An arginine sat at the head of a glycine-rich loop, a long, positively charged side chain beside a stretch of nearly bare backbone. It belonged to our target, an Rrf2 family transcriptional regulator from a Planctomycetales bacterium.

The target sequence: MIPQTAEYALRAVSYLINHPGEPVRRALIAEETCVSADYLHKILQELDRAGIVSTQRGPGGGYLLKADPTTLTLWDVYSVVADLPRIHSCPLGIKEHEQLCPLHQMLDDMTKTMEDSLKSTKILELMSIKPNEASCNFPGTKE

The starting binder, a 112-residue nanobody: EVQLVESGGGLVQAGGSLRLSCVASGINIEYDIMAWYRQPPGNERDWVATIKDDETEYADSVKGRFTVSRDNAKNTLYLQMNSLEPEDTATYYCWDQDYDIWGQGTLVTVSS

Predicted structure:
Amino acid sequence: MIPQTAEYALRAVSYLINHPGEPVRRALIAEETCVSADYLHKILQELDRAGIVSTQRGPGGGYLLKADPTTLTLWDVYSVVADLPRIHSCPLGIKEHEQLCPLHQMLDDMTKTMEDSLKSTKILELMSIKPNEASCNFPGTKE
Amino acid sequence: EVQLVESGGGLVQAGGSLRLSCVASGINIEYDIMAWYRQPPGNERDWVATIKDDETEYADSVKGRFTVSRDNAKNTLYLQMNSLEPEDTATYYCWDQDYDIWGQGTLVTVSS
Repeated sequence: MIPQTAEYALRAVSYLINHPGEPVRRALIAEETCVSADYLHKILQELDRAGIVSTQRGPGGGYLLKADPTTLTLWDVYSVVADLPRIHSCPLGIKEHEQLCPLHQMLDDMTKTMEDSLKSTKILELMSIKPNEASCNFPGTKE
Repeated sequence: EVQLVESGGGLVQAGGSLRLSCVASGINIEYDIMAWYRQPPGNERDWVATIKDDETEYADSVKGRFTVSRDNAKNTLYLQMNSLEPEDTATYYCWDQDYDIWGQGTLVTVSS
């Protein structure tokens, strides 16, 4: 399951990847990503602090992608704004239990699979996949 | 309706001070990138100062004399102008970069 804040961060970054070199005002990003402008402020602040986006001031200014879009993964964005809870030790608090029970091992294996997928998926590669004609074209812009 | 309304302009002697206000309505400017611009008579509009969160920047011509600030409780942007010079004579405009909205301006005249 993807936390809402992580999904919103991925929407914002995906939008900026599709507008390379074009600063985008926060109000426009909010409108195009369907995220409230105030919520987006916090997300953009965290992405800025992490070096994923930057802010350009003045007329024609706005937010720009700062990270290299050819290497940026889903994990690079996800991990800035959310945690992925792995299970590293016994949830019952028994320190002598160095191995997880079958239930918790299965839960951690599922989470590890998700983590691996996020780390191996470059956001730009998703934008290269054509969506179905009758479905969403986000973050793509059509003429 | 979304509006920015500047006030506090007027006639002042060189070396004097003025405080400009820009009151926003219809939007909350707390998280916005806000700026002051000025247009001297017969000239283009020039950048004066910008504020983003608590970070401020100033044009070289006003650095050390002007201070931009905001009061989130009053939804108001301020420009404190000290040590005014005749070259500071202009119409001063408030601008919200996030929404691309300008105020109507307030005239500042600095006499010798």

Every structure and every effect on binding here was a computer's prediction, and none was measured. Residues were numbered sequentially along each chain, with no antibody scheme. Each variant made one swap in the best design so far, which I'll call the template.

## Variant 1: p.Gln97Tyr

In the binder's CDR3, Gln97 hydrogen-bonded to the backbone of target Gln56 and Gly58 and lay against that arginine, Arg57. When tyrosine was tried, predicted binding dropped sharply. The ring could not be placed reliably, so contacts offered no explanation.

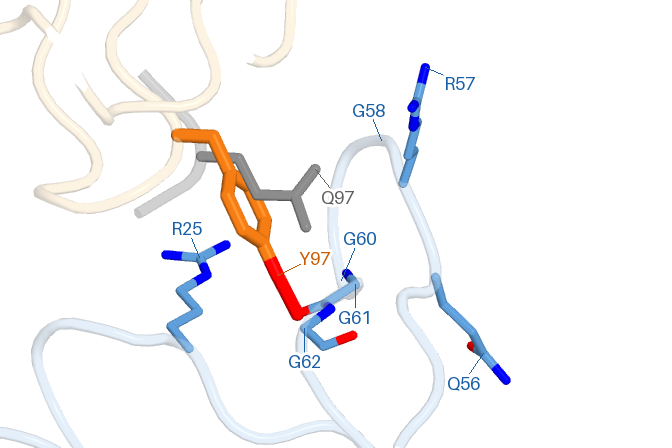
The p.Gln97Tyr swap near target Gln56, Arg57 and Gly58, with the old side chain gray, the new one orange and target residues blue. Each close-up shows one of several predicted models, with close polar atoms joined by dashes; the text follows the consensus of the predictions, so the two can differ.

## Variant 2: p.Lys52Gln

Lys52, in the binder's CDR2, rested against target Thr55 and Arg57. With glutamine introduced, the computed verdict was improvement, and this became the template. Gln52 hydrogen-bonded to Arg57, probably giving it a neutral partner in place of a repelling positive charge.

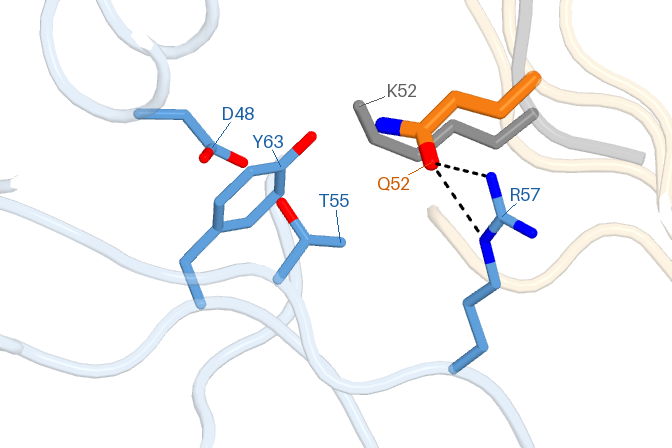
The p.Lys52Gln swap beside target Thr55 and Arg57.

## Variant 3: p.Ile33Met

Ile33 in CDR1 only grazed target Thr55 and Tyr63. The methionine variant was expected to bind more weakly than the template. Met33 reached target Arg57, while binder Gln52 lost its hydrogen bond there and leaned on target His41. The longer side chain may have disturbed that polar pairing.

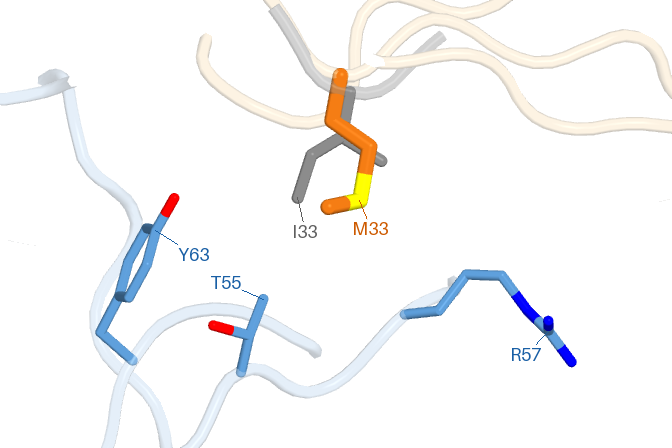
The p.Ile33Met swap among target Thr55, Arg57 and Tyr63.

## Variant 4: p.Asp100Thr

Asp100 in CDR3 lay against target Arg25. The sequence containing threonine bound more loosely in the prediction, even though Thr100 hydrogen-bonded to Arg25. Perhaps that bond did not repay the loss of a negative charge near an arginine.

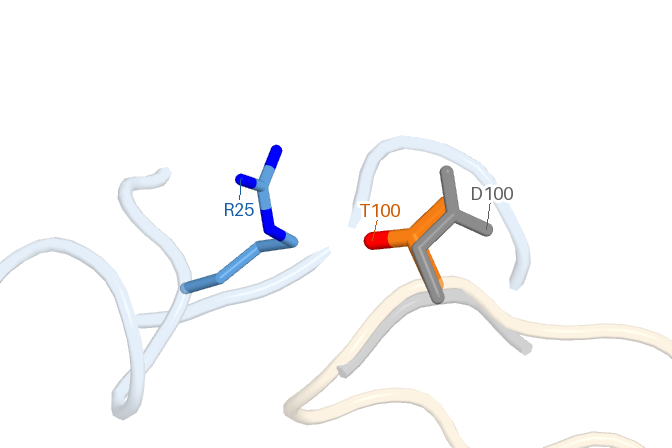
The p.Asp100Thr swap next to target Arg25.

## Variant 5: p.Asp98Asn

Asp98, also in CDR3, pressed against target Arg26 and formed a salt bridge with it. The modelled outcome of asparagine was a large loss of binding. Asn98 still touched Arg26, but the bridge was gone. Since the two side chains are so alike in shape, charge was the likely difference.

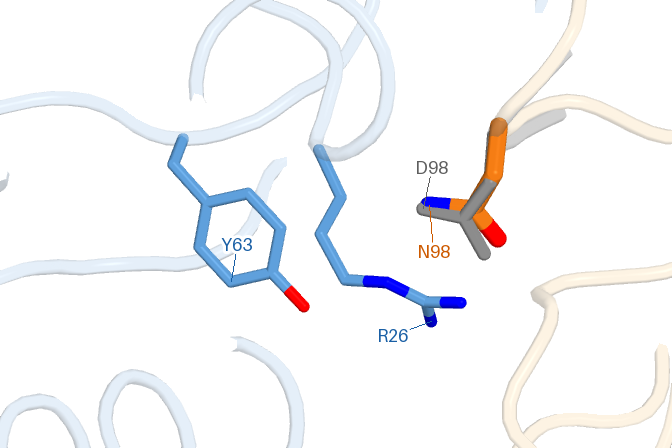
The p.Asp98Asn swap with target Arg26 and Tyr63.

## Variant 6: p.Asp98Ser

Serine was tried in place of the same aspartate, the partner of target Arg26, and predicted binding fell steeply. Ser98 hydrogen-bonded through its backbone to target Arg25, and binder Thr50 lost touch with target Arg57. Again, the missing salt bridge seemed the main cost.

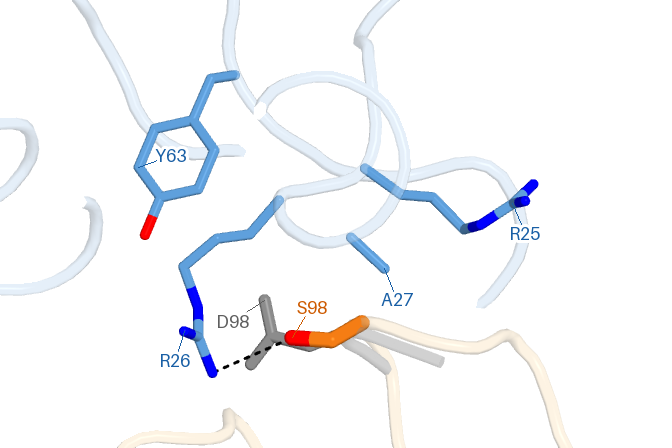
The p.Asp98Ser swap near target Arg25, Arg26 and Ala27.

## Variant 7: p.Tyr99Arg

Tyr99 in CDR3 sat on Ala27, in a target helix. With arginine introduced, the computed verdict was severe impairment. Arg99 found no lasting contact. It probably gave up a useful nonpolar surface while bringing positive charge toward target Arg25 and Arg26.

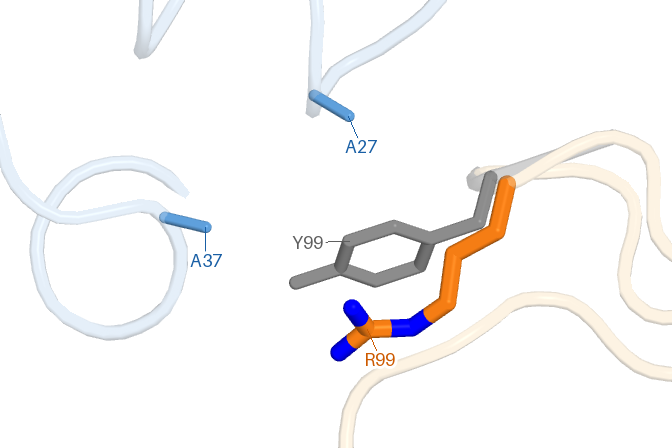
The p.Tyr99Arg swap with target Ala27 and Ala37.

## Variant 8: p.Gln97Val

The template still had Gln97 bonded to the backbone of target Gln56 and Gly58. The valine variant was expected to bind far more weakly. Val97 touched target Gly61 and bonded through its own backbone to target Arg25. Other contacts shifted, and binder Glu57 lost its salt bridge to target Arg57. Valine's side chain cannot hydrogen-bond, which may have left the loop seated differently.

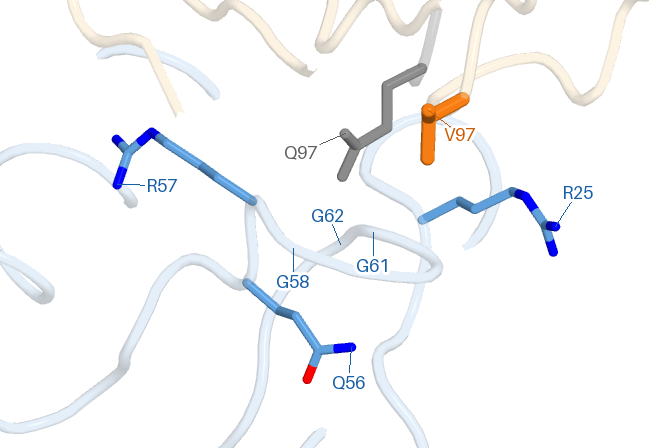
The p.Gln97Val swap near target Arg25, Gln56, Gly58 and Gly61.

## Variant 9: p.Gln97Asp

Aspartate then replaced that glutamine alongside target Gln56, Arg57 and Gly58. This sequence was predicted to bind much more loosely. No dependable placement emerged, so I can only suggest that aspartate, shorter and lacking an amide donor, could not reproduce the backbone bonds.

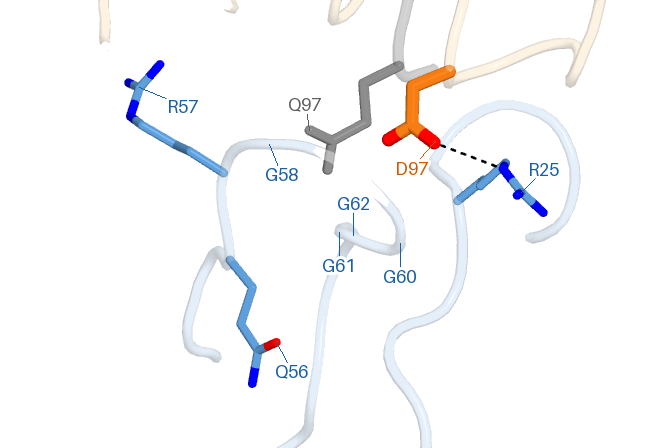
The p.Gln97Asp swap beside target Gln56, Arg57 and Gly58.

## Variant 10: p.Glu57Asp

The binder's Glu57, in CDR2, formed a salt bridge with the target's Arg57. The outcome of shortening it to aspartate was no real change in computed binding, and the template kept glutamate. Asp57 scarcely reached the arginine. That bridge may have been dispensable because binder Glu55 also paired with it.

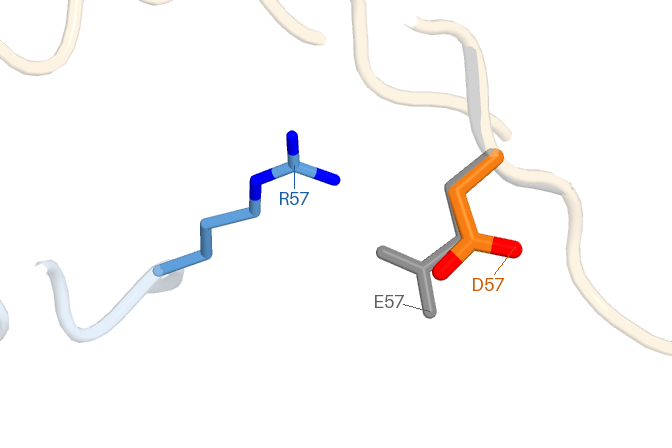
The binder's p.Glu57Asp swap opposite target Arg57.

## Variant 11: p.Tyr31Trp

Tyr31 in CDR1 lay across target Asp38 and His41, its backbone hydrogen-bonded to target Arg26. When tryptophan was tried, modelled binding held steady, and the swap was not carried forward. Trp31 made the same contacts, suggesting that either aromatic ring suited this helical surface.

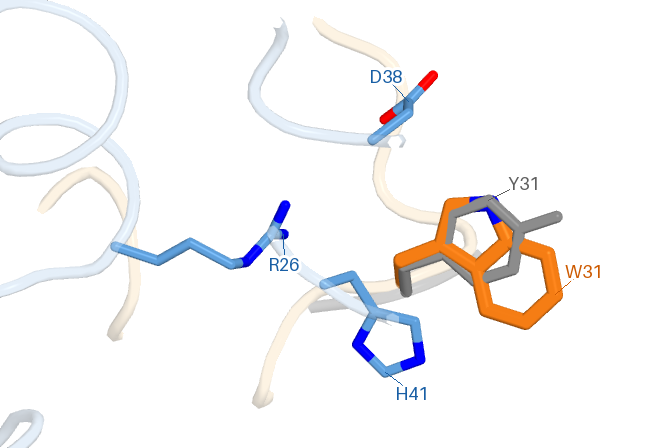
The p.Tyr31Trp swap with target Arg26, Asp38 and His41.

## Variant 12: p.Tyr31Arg

Arginine next replaced the same tyrosine over target Asp38 and His41. The computed verdict was heavy impairment. Arg31 touched His41 and bonded to it through its own backbone, but the contacts with target Asp38 and Arg26 disappeared. A flexible, positive side chain was apparently a poor substitute for a ring.

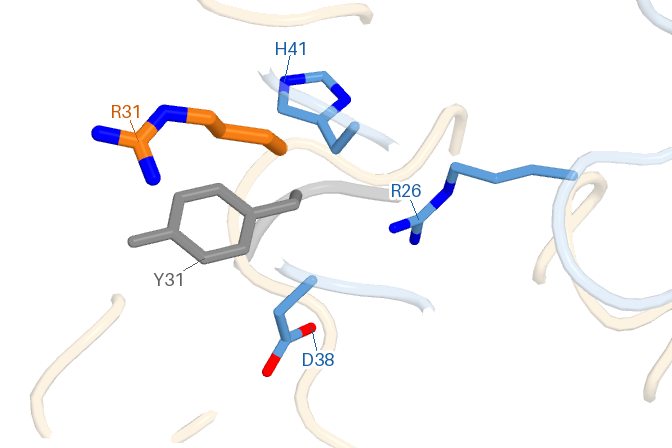
The p.Tyr31Arg swap among target Arg26, Asp38 and His41.

## Variant 13: p.Asp53Ser

In the template's CDR2, Asp53 hydrogen-bonded to target His41 and Gln45. The serine variant was expected to show much weaker binding. Ser53 made neither bond and merely brushed Gln45, probably being too short to span these neighboring helical turns.

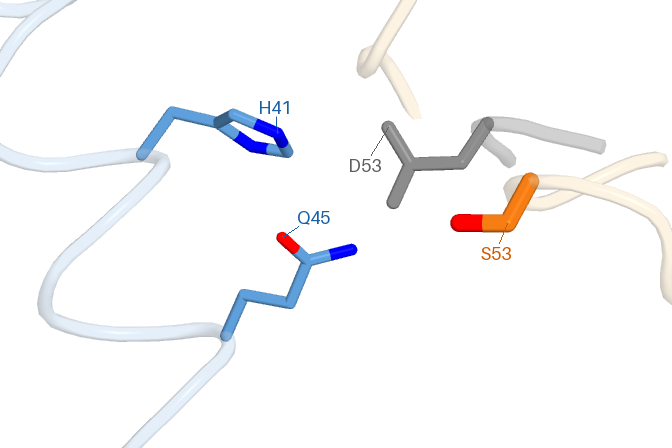
The p.Asp53Ser swap beside target His41 and Gln45.

## Variant 14: p.Ile33Thr

Back in CDR1, Ile33 had only glancing contact with target Thr55 and Tyr63. The sequence containing threonine bound more loosely, as modelled. Thr33 had no consistent target partner. Losing so faint a contact hardly explained the result, though isoleucine may have supported nearby binder residues.

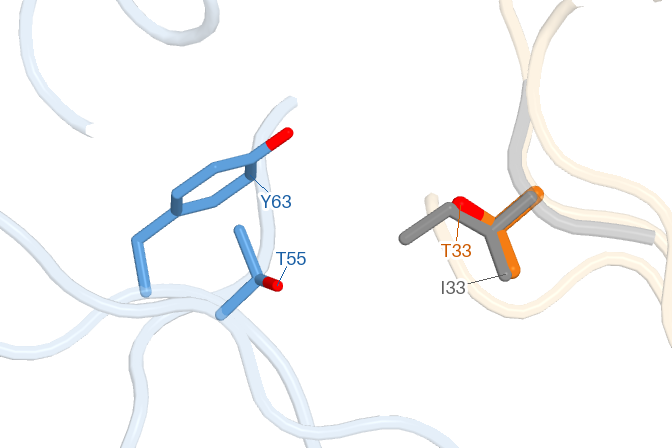
The p.Ile33Thr swap near target Thr55 and Tyr63.

## Variant 15: p.Gln97Glu

Glutamate has nearly the shape of binder Gln97, which held the backbone of target Gln56 and Gly58. The predicted outcome of this swap was a large loss of binding. Glu97 gained a salt bridge to target Arg57, but those backbone bonds vanished, and binder Thr50 and Glu55 lost their respective packing and bridge with that arginine. The neutral amide seemed to matter more than added charge.

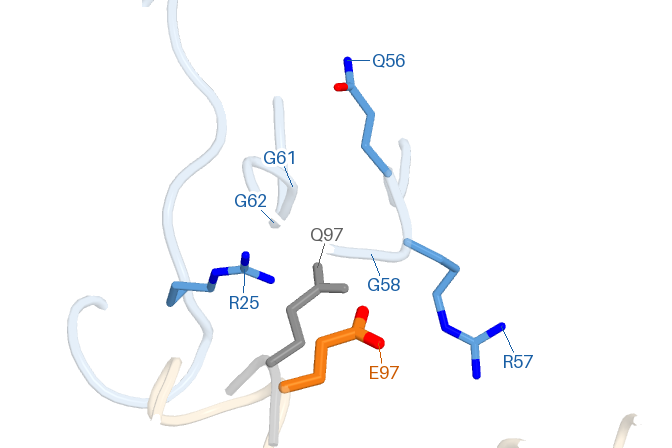
The p.Gln97Glu swap with target Gln56, Arg57 and Gly58.

## Variant 16: p.Asp100Trp

Tryptophan was tried where binder Asp100 met target Arg25. Computed binding stayed about level, and the template was unchanged. Trp100 touched target Arg25 and Gly60 and hydrogen-bonded to the backbone of Gly61. These gains may have been offset by the lost charge and by binder Trp95 leaving target Gly58.

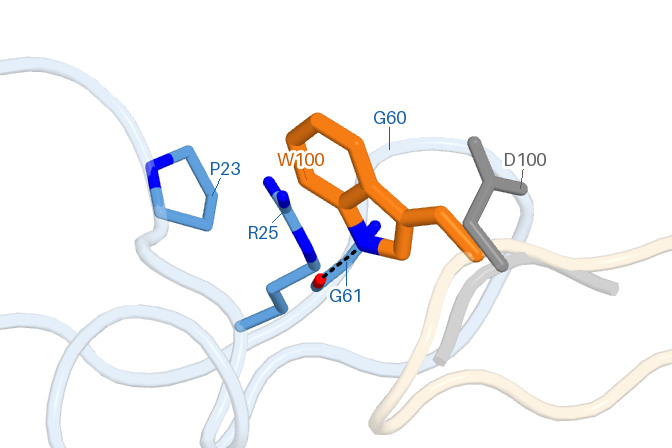
The p.Asp100Trp swap near target Arg25, Gly60 and Gly61.

## Variant 17: p.Asp100Tyr

Tyrosine replaced the same aspartate beside target Arg25. The verdict for predicted binding was improvement, and the swap was kept. Tyr100 lay against target Arg25, Gly60 and Gly61 and hydrogen-bonded to the backbone of both glycines.

As with tryptophan, binder Gln97 reached target Gly61, binder Trp102 met target Pro59, and binder Asp98 made a backbone-to-backbone bond with target Ala27. Those shared gains could not explain the difference between the rings. Tyrosine's fuller engagement of the glycines was the likelier reason.

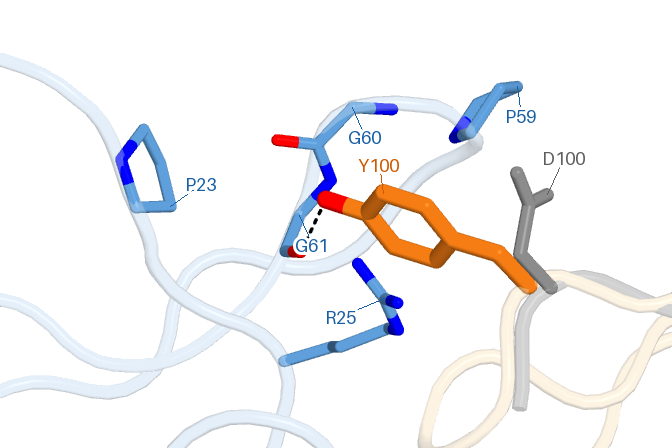
The p.Asp100Tyr swap beside target Arg25, Pro59, Gly60 and Gly61.

## The resulting design

The best design overall carried p.Lys52Gln/p.Asp100Tyr. It was predicted to bind far better than the starting nanobody, with moderate confidence in the modelled interface.

Its sequence: EVQLVESGGGLVQAGGSLRLSCVASGINIEYDIMAWYRQPPGNERDWVATIQDDETEYADSVKGRFTVSRDNAKNTLYLQMNSLEPEDTATYYCWDQDYYIWGQGTLVTVSS

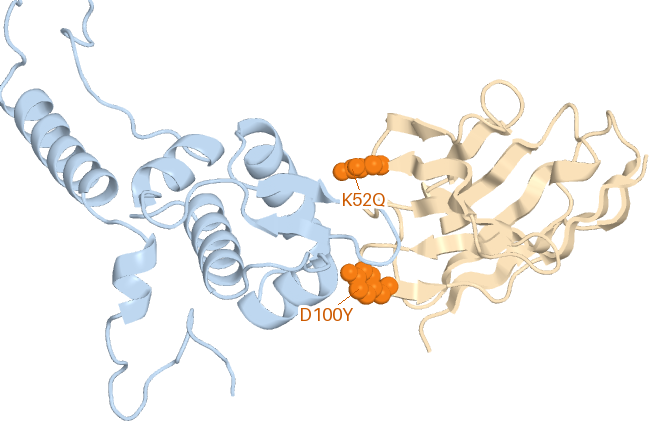
The whole complex, with the target pale blue, the binder pale orange and the p.Lys52Gln/p.Asp100Tyr side chains as orange spheres.

So what did this target want from a binder? Along its glycine-rich loop, the predictions favored side chains that hydrogen-bonded to backbone: glutamine at binder position 97, where every replacement tried did far worse, and tyrosine at 100. They favored aspartate at 98 for target Arg26, aspartate at 53 for target His41 and Gln45, and neutral glutamine at 52 for target Arg57. They also favored an aromatic ring at binder position 31, tyrosine at 99 and isoleucine at 33, while either acid served at 57.

The predictions argued against positive side chains at binder positions 31, 52 and 99, facing this arginine-rich site, and against trading the aspartates at 53, 98 or 100 for small neutral residues. Yet negative charge was no general remedy: at position 97, even a new salt bridge did not make up for losing the glutamine.